# Mutational analysis of a nanobody against an HK97 gp10 family phage protein

Target, an HK97 gp10 family phage protein from the TACK group: MSRLTEVLKLVREILGEHEPIIEVIEHSLRDDREYLNIKMTIERKNAVIMIREYVREGNIVAYGYYFRTAGHEEWWDNRPHHREVPTYPDHEHVDGKIEPLKGRSIEEFLRHLGELLEE

Starting nanobody (VHH): QVQLVESGGRLVQTGGSLRLSCAASGDTLSKYSVGWFRQAPGKEREFVAAISQFRGSTYYADSVAGRFTISRDNAKNTVALQMNSLKPEDTAIYYCAAARMDNVDELAEYWGQGTQVTVSS

Co-folded model of the target and the binder:
């Protein structure tokens, strides 16, 4: 099962009630590597979500999870540029600030979004 | 497939300025995060600067912050490194690299062949 398929199943399970419009911007799967870039919109909430993952040998070696609404923007990534946070290299950007990451997985990110979308 | 070609490396005096260019063919460079790296003889390759494909954020090694500026020109399909206040310690072969994710050091898919920068005393 491709990582793309796994991620799409999680989106349906966690955010399906919000009826996201899903666009696969890019999906590359070859040998031991998979790259995915997914854009989702939830029109009723004026929300944009972007999910990027680079998988090598079954491990997620890089990720970028992005969420934006009219009054809120945040993203989670594991870039090694923010050594000051206790979850380094994992961290989040919340409304222009660098903060320690509350979770590390796409599942945790999507559940977090589910909570934000209920507010 | 992307081919990256660096240009602009040459001999300059301490305190001088130099602008390097990384030109891409075969694909649109705006789809990639691009980094500059350098390697002096007998040393390991080190990160210099990067520009993110996601939001255009720029990142610099502490040794060059405030002196070097990375920029992207999508119309020319290039990324540039403006180097000011050059020091002999900046002498190295400079490489550009491109990756789909911002972890360019670890995930670069394409590398240029390098351009030599030499800073004289």
């Amino acid at each position: 099962m491709s990582r793309l398929t796994e991620v799409l199943k999680l989106v349906r399970e966690i955010l399906g009630e919000h009826e996201p419009i899903i666009e696969v911007i890019e999906h590359s799967l070859r040998d031991d590597r998979e790259y995915l870039n997914i854009k989702m919109t939830i029109e009723r909430k004026n929300a944009v979500i972007m999910i990027r993952e680079y998988v090598r040998e079954g491990n997620i070696v890089a990720y970028g999870y992005y969420f934006r609404t009219a009054g809120h923007e945040e993203w989670w990534d594991n870039r090694p540029h923010h050594r000051e946070v206790p979850t380094y290299p994992d961290h989040e950007h919340v409304d222009g600030k660098i903060e320690p990451l509350k979770g590390r997985s796409i599942e945790e990110f999507l559940r977090h979004l589910g909570e934000l979308l209920e507010e | 497939q992307v081919q990256l070609v660096e240009s602009g490396g040459r001999l300059v005096q301490t305190g001088g300025s130099l602008r390097l260019s990384c030109a891409a063919s075969g694909d649109t460079l705006s789809k990639y995060s691009v980094g500059w790296f350098r390697q002096a003889p007998g040393k390991e390759r080190e990160f210099v600067a990067a520009i993110s494909q996601f939001r255009g954020s720029t990142y610099y090694a502490d040794s060059v912050a405030g002196r070097f500026t990375i920029s992207r020109d999508n119309a020319k399909n290039t990324v540039a490194l403006q180097m000011n206040s050059l020091k002999p310690e900046d002498t190295a072969i400079y490489y550009c690299a491109a990756a789909r994710m911002d972890n360019v050091d670890e995930l670069a898919e394409y590398w240029g062949q390098g351009t030599q920068v030499t800073v004289s005393s």

The site consists mainly of target β-strands, where aromatic residues such as Y35, Y54, Y66 and W75 lie among charged ones, and includes a loop bearing R79. The starting nanobody engages it through F54, R55 and Y59 in CDR2, and R100, M101, D102 and L107 in CDR3. Numbering is sequential along each chain.

All structures and outcomes are computational predictions, not laboratory measurements. Each trial mutates the template, the best nanobody so far, and is compared with it.

## Trial 1: R100H, D102F

In CDR3, R100 forms a salt bridge with target E26 and rests against Y35, while D102 pairs with target R79. Computed binding goes down sharply, and the variant cannot be placed reliably. Removing two charge pairs at once may be responsible.

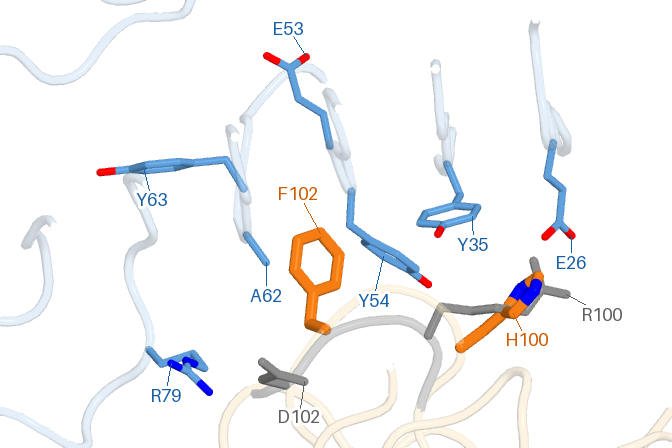
R100H and D102F overlaid on the template's pose, with old side chains gray, new ones orange and target residues, including E26, Y35 and R79, blue. Dashes in these pictures mark polar contacts in a single prediction; the description keeps to bonds found in a majority of the models.

## Trial 2: Y59P, L107Y

Y59 hydrogen-bonds to target R79 and contacts H81; L107 lies against target Y54 and V61. The variant is a poorer predicted binder, with an uncertain pose. Proline may distort the CDR2 backbone, or tyrosine may crowd the leucine's site.

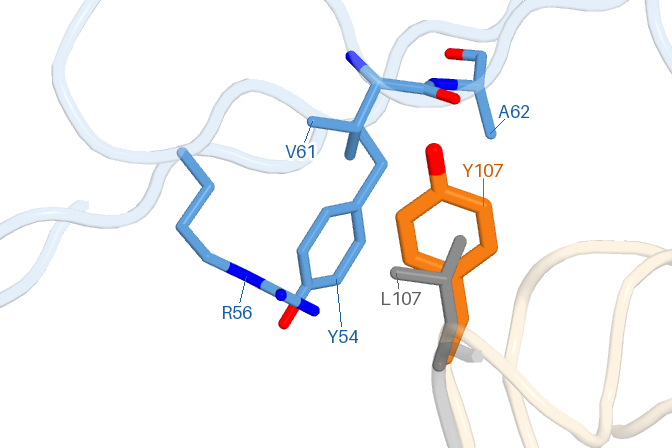
L107Y overlaid on the template's pose, near target Y54 and V61.

## Trial 3: S52T, M101L

S52 in CDR2 grazes target R79, whereas M101 nestles among target Y35, R52, Y54, A62 and Y63. Predicted affinity is much lower, and no dependable pose emerges. Branched leucine may fit this pocket less well than flexible methionine, although S52T could contribute.

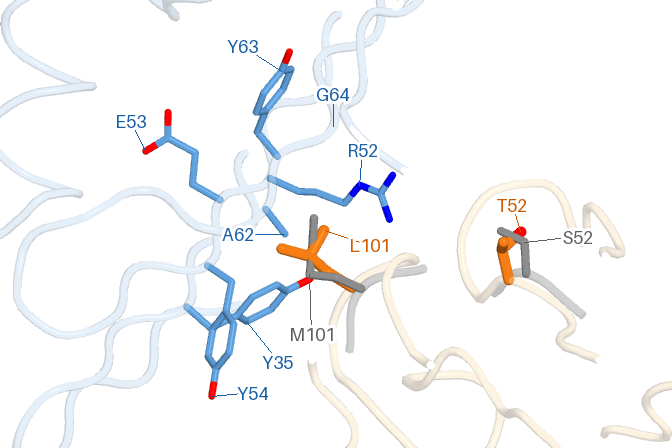
M101L and S52T, with target Y35, R52, Y54 and Y63.

## Trial 4: Y59W, M101F, N103Y, E106S

Y59 contacts target R79 and H81, and M101 fills its pocket. In CDR3, N103 skims target V61, A62 and N78 to P80, and E106 brushes target R56. Predicted affinity decreases steeply, leaving the contacts unresolved. Three bulkier aromatic side chains may overfill the interface.

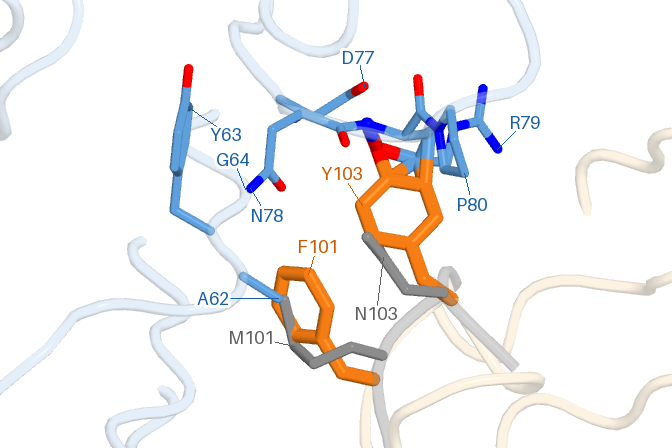
M101F and N103Y, with target A62, Y63, R79 and P80.

## Trial 5: R100G, D102E

These mutations replace the partners of target E26 and R79, respectively. The pair is computed to be highly unfavorable and yields no reliable complex. Glycine leaves no side chain to cover target Y35 and may loosen CDR3, while glutamate preserves the charge at 102.

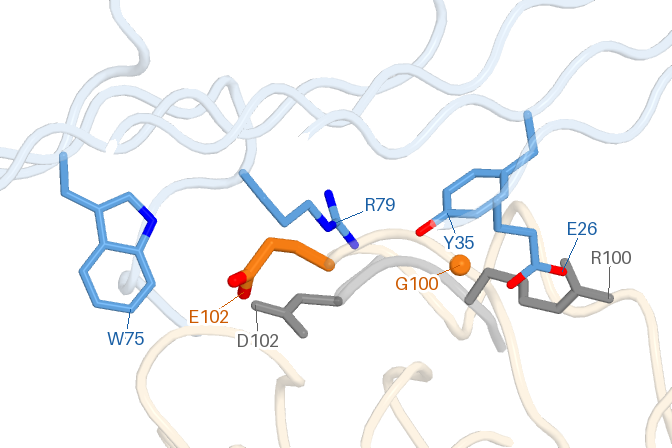
D102E and R100G, with target E26, Y35 and R79.

## Trial 6: Y59S, D102E

Both original residues engage target R79, Y59 by a hydrogen bond and D102 by a salt bridge. Predicted affinity is essentially unchanged, and the template stays. S59 makes no lasting contact, but the longer E102 pairs with target R52 while still touching R79. This tolerance points to R100G as the likelier problem in trial 5.

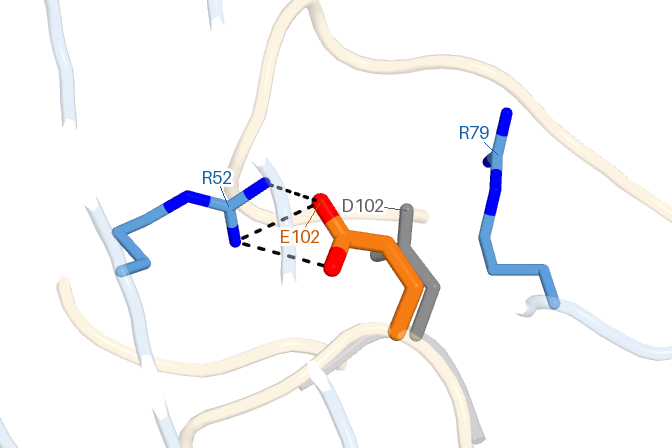
D102E, with target R52 and R79.

## Trial 7: N103F, L107Y

N103 lightly touches the target's R79 loop, and L107 meets target Y54 and V61. This variant is a far poorer predicted binder, without a settled pose. Both trials containing L107Y lose ground, suggesting limited room there, though neither isolates it.

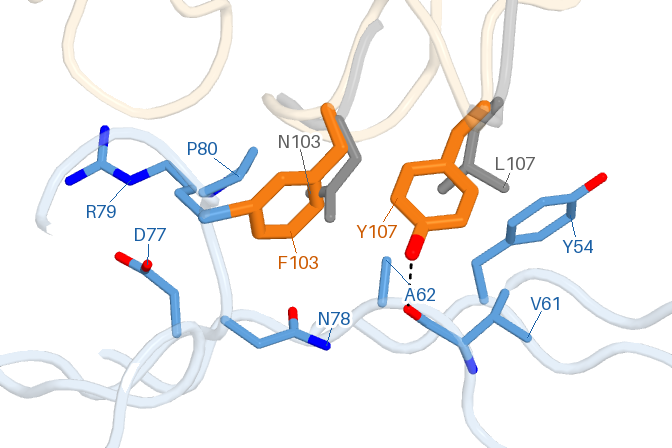
N103F and L107Y, with target Y54, V61 and R79.

## Trial 8: D102Y, E109M

D102 pairs with target R79, while E109 in CDR3 just reaches target Y54. Computed binding goes down substantially, and the placement is uncertain. Losing two acidic groups probably suits this arginine-rich surface poorly.

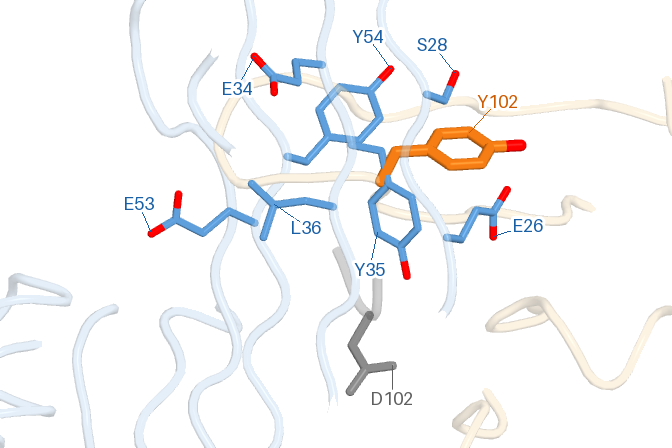
D102Y overlaid on the template's pose, with target E26, Y35 and Y54.

## Trial 9: S52Y, Y59Q, D102E, D105E

S52, Y59 and D102 all touch target R79, S52 only faintly; D105 in CDR3 has no stable partner. Predicted affinity increases, and all four mutations enter the template. Y52 now lies against target R79, E102 pairs with target R52, Q59 grazes target H81, and E105 remains free. Because D102E gives no net gain alongside Y59S, the new ring may help by replacing the packing of Y59.

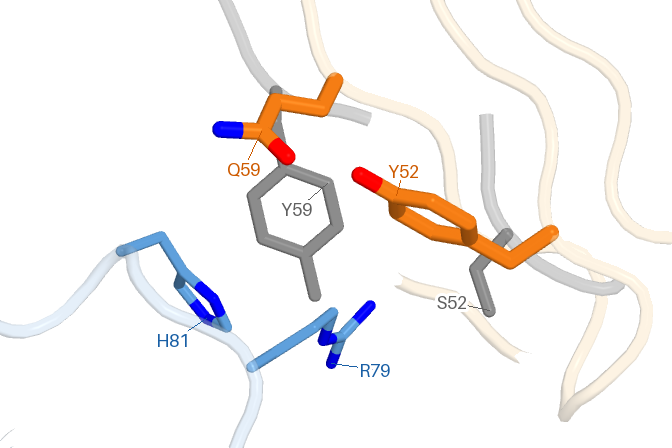
Y59Q and S52Y, with target R79 and H81.

## Trial 10: K31M, F54L, R55S, Y110I

K31 in CDR1 pairs with target E26, and Y110 in CDR3 brushes target R30. F54 sits against target R52, Y66 and W75, while R55 pairs with target E73 and contacts W75. The set is computed to be strongly unfavorable, with no trustworthy pose. Losing two salt bridges and the F54 ring is a plausible cause.

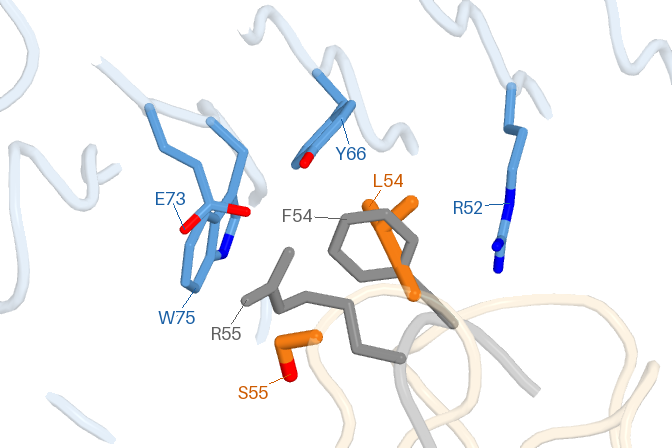
F54L and R55S, with target R52, Y66, E73 and W75.

## Trial 11: E102D, N103R, E105D, L107E

E102 pairs with target R52, N103 borders the target's R79 loop, E105 is free, and L107 covers target Y54 and V61. Predicted affinity is far lower, and the contacts are undetermined. Both aspartates restore starting residues, so suspicion falls on arginine near target R79 and glutamate on a hydrophobic patch.

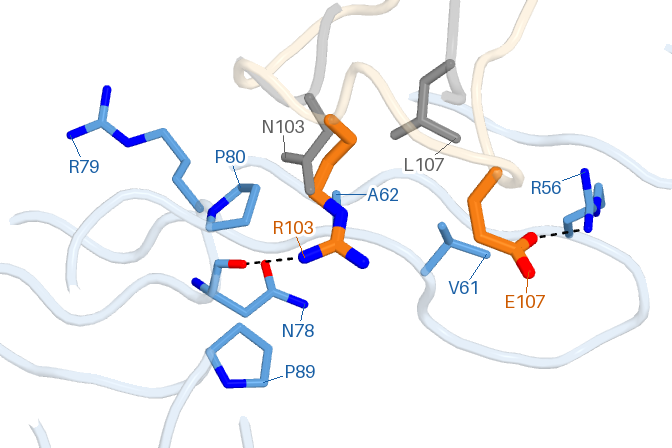
N103R and L107E, with target R56, V61 and R79.

## Trial 12: Y52F, Q53Y, F54K, R55K

Within CDR2, Y52 contacts target R79, Q53 grazes target R52, and F54 and R55 share target W75. Computed binding goes down markedly, with no credible placement. F54K may cost most, since it trades aromatic packing for a positive charge beside target R52.

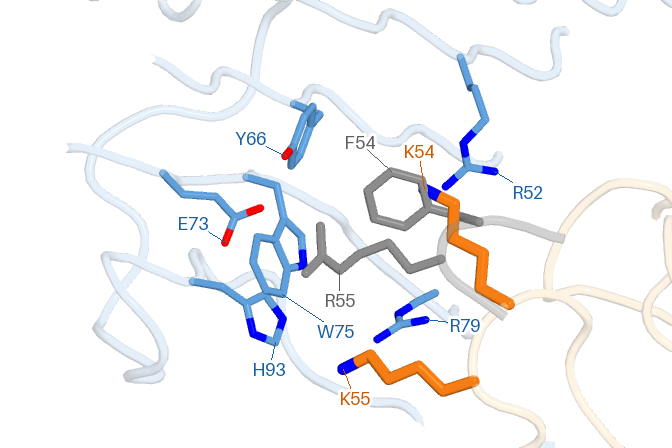
F54K and R55K, with target R52, Y66, E73 and W75.

## Trial 13: S57G, R100Y

S57 in CDR2 skims target R79; R100 pairs with target E26 and touches Y35. The variant is a better predicted binder and becomes the template. G57 has no steady contact, while Y100 spreads across target E26, S28, Y35 and Y54. Binder Q53 gains a hydrogen bond to target R52, and binder E109 gains one to target Y54 plus a salt bridge with R33. Broader packing and these new bonds may outweigh the lost charge pair.

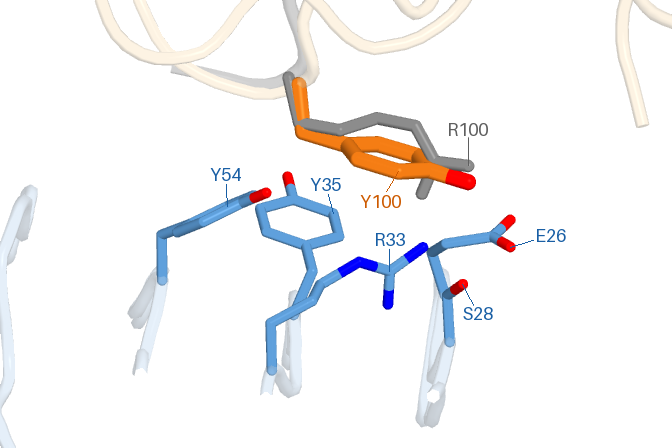
R100Y, with target E26, S28, Y35 and Y54.

## Trial 14: Y100N, E106Q

Y100 covers the patch around target Y35, and E106 lightly touches target R56. Predicted affinity decreases greatly. N100 retains only target Y35, adding a backbone hydrogen bond, and Q106 has no stable partner. The hydrogen bonds from binder Q53 and E109 disappear, suggesting that the ring also helps seat other residues.

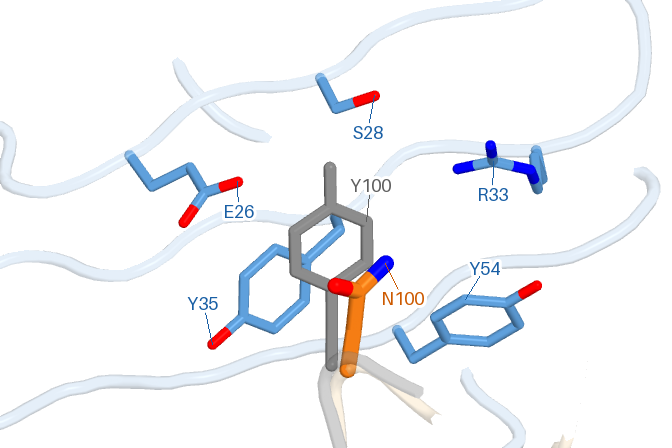
Y100N, with target E26, S28, Y35 and Y54.

## Trial 15: M101F, E102D, L107D, E109D

M101 and L107 both contact target Y54, E102 pairs with target R52, and E109 pairs with target R30 and R33. The result is a much poorer predicted binder with no clear pose. Phenylalanine may crowd the methionine's pocket, L107D removes hydrophobic packing, and shorter acids may miss their partners.

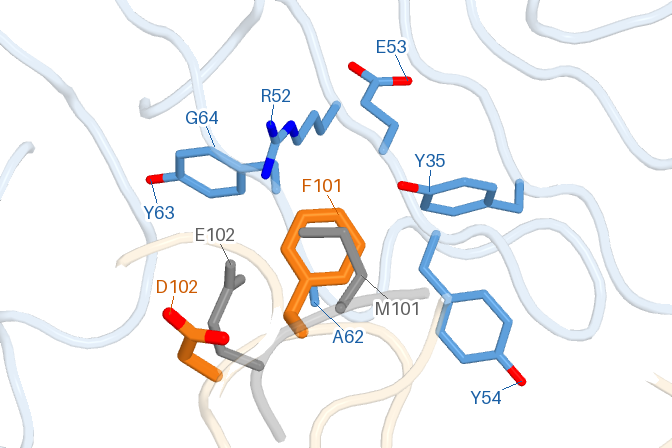
M101F and E102D, with target Y35, R52, Y54 and Y63.

## Trial 16: Y52R, F54Y, R55Q, Y100G

Y52 now only grazes target R79, F54 and R55 meet target W75, and Y100 covers target Y35. The combination is computed to be very unfavorable, and its interface is unresolved. Losing the Y100 ring and the R55 salt bridge with target E73 could each contribute.

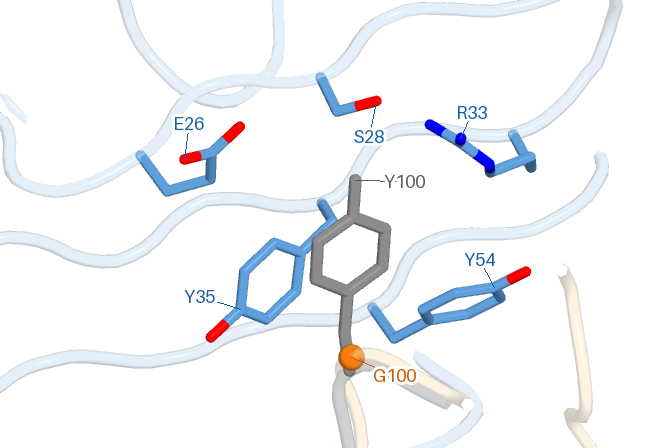
Y100G overlaid on the template's pose, with target E26, S28 and Y35.

## Trial 17: Y32F, Y110R

Y32 in CDR1 has no persistent target contact, and Y110 brushes target R30 and R33. Computed binding goes up, and both mutations are kept. Neither new residue steadily touches the target, and binder Q53 loses its hydrogen bond while Y100 leaves target Y54. The contacts do not explain the gain.

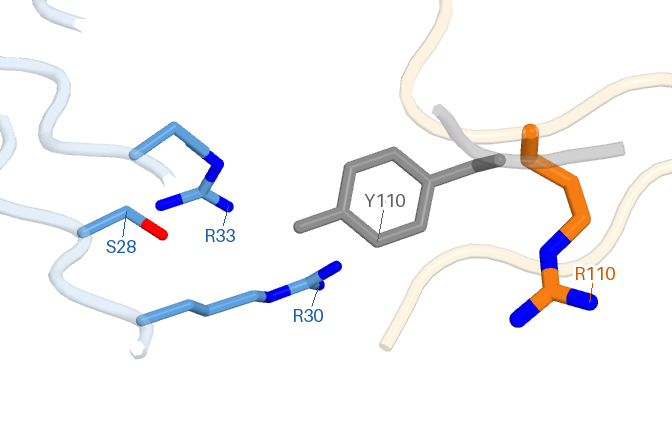
Y110R, with target S28, R30 and R33.

## Retained mutations: Y32F, S52Y, S57G, Y59Q, R100Y, D102E, D105E, Y110R

The trial 17 variant is the best overall, with a confidently modelled interface and far higher predicted affinity than the start.

Final nanobody: QVQLVESGGRLVQTGGSLRLSCAASGDTLSKFSVGWFRQAPGKEREFVAAIYQFRGGTQYADSVAGRFTISRDNAKNTVALQMNSLKPEDTAIYYCAAAYMENVEELAERWGQGTQVTVSS

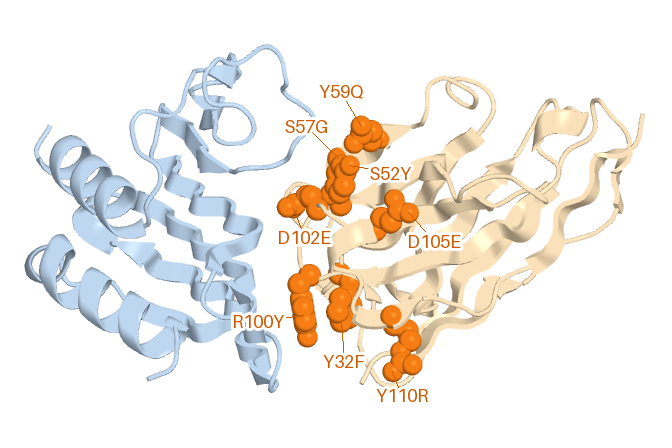
The final complex, with the target pale blue, the nanobody pale orange and mutated side chains as orange spheres.

The predictions favor a hydrophobic center on the binder: phenylalanine at 54 against target Y66 and W75, tyrosine at 100 over target Y35, flexible methionine at 101 in its pocket, and leucine at 107 on target Y54 and V61. Around it they favor complementary charges, with binder K31 and R55 facing target E26 and E73, binder E102 reaching target R52, and binder E109 meeting target R30 and R33.

They disfavor variants with small residues at 100, branched or aromatic ones at 101, aromatics at 102, bulky ones at 103, or charges at 54 and 107. Because every trial combines mutations, these preferences for individual positions remain inferences.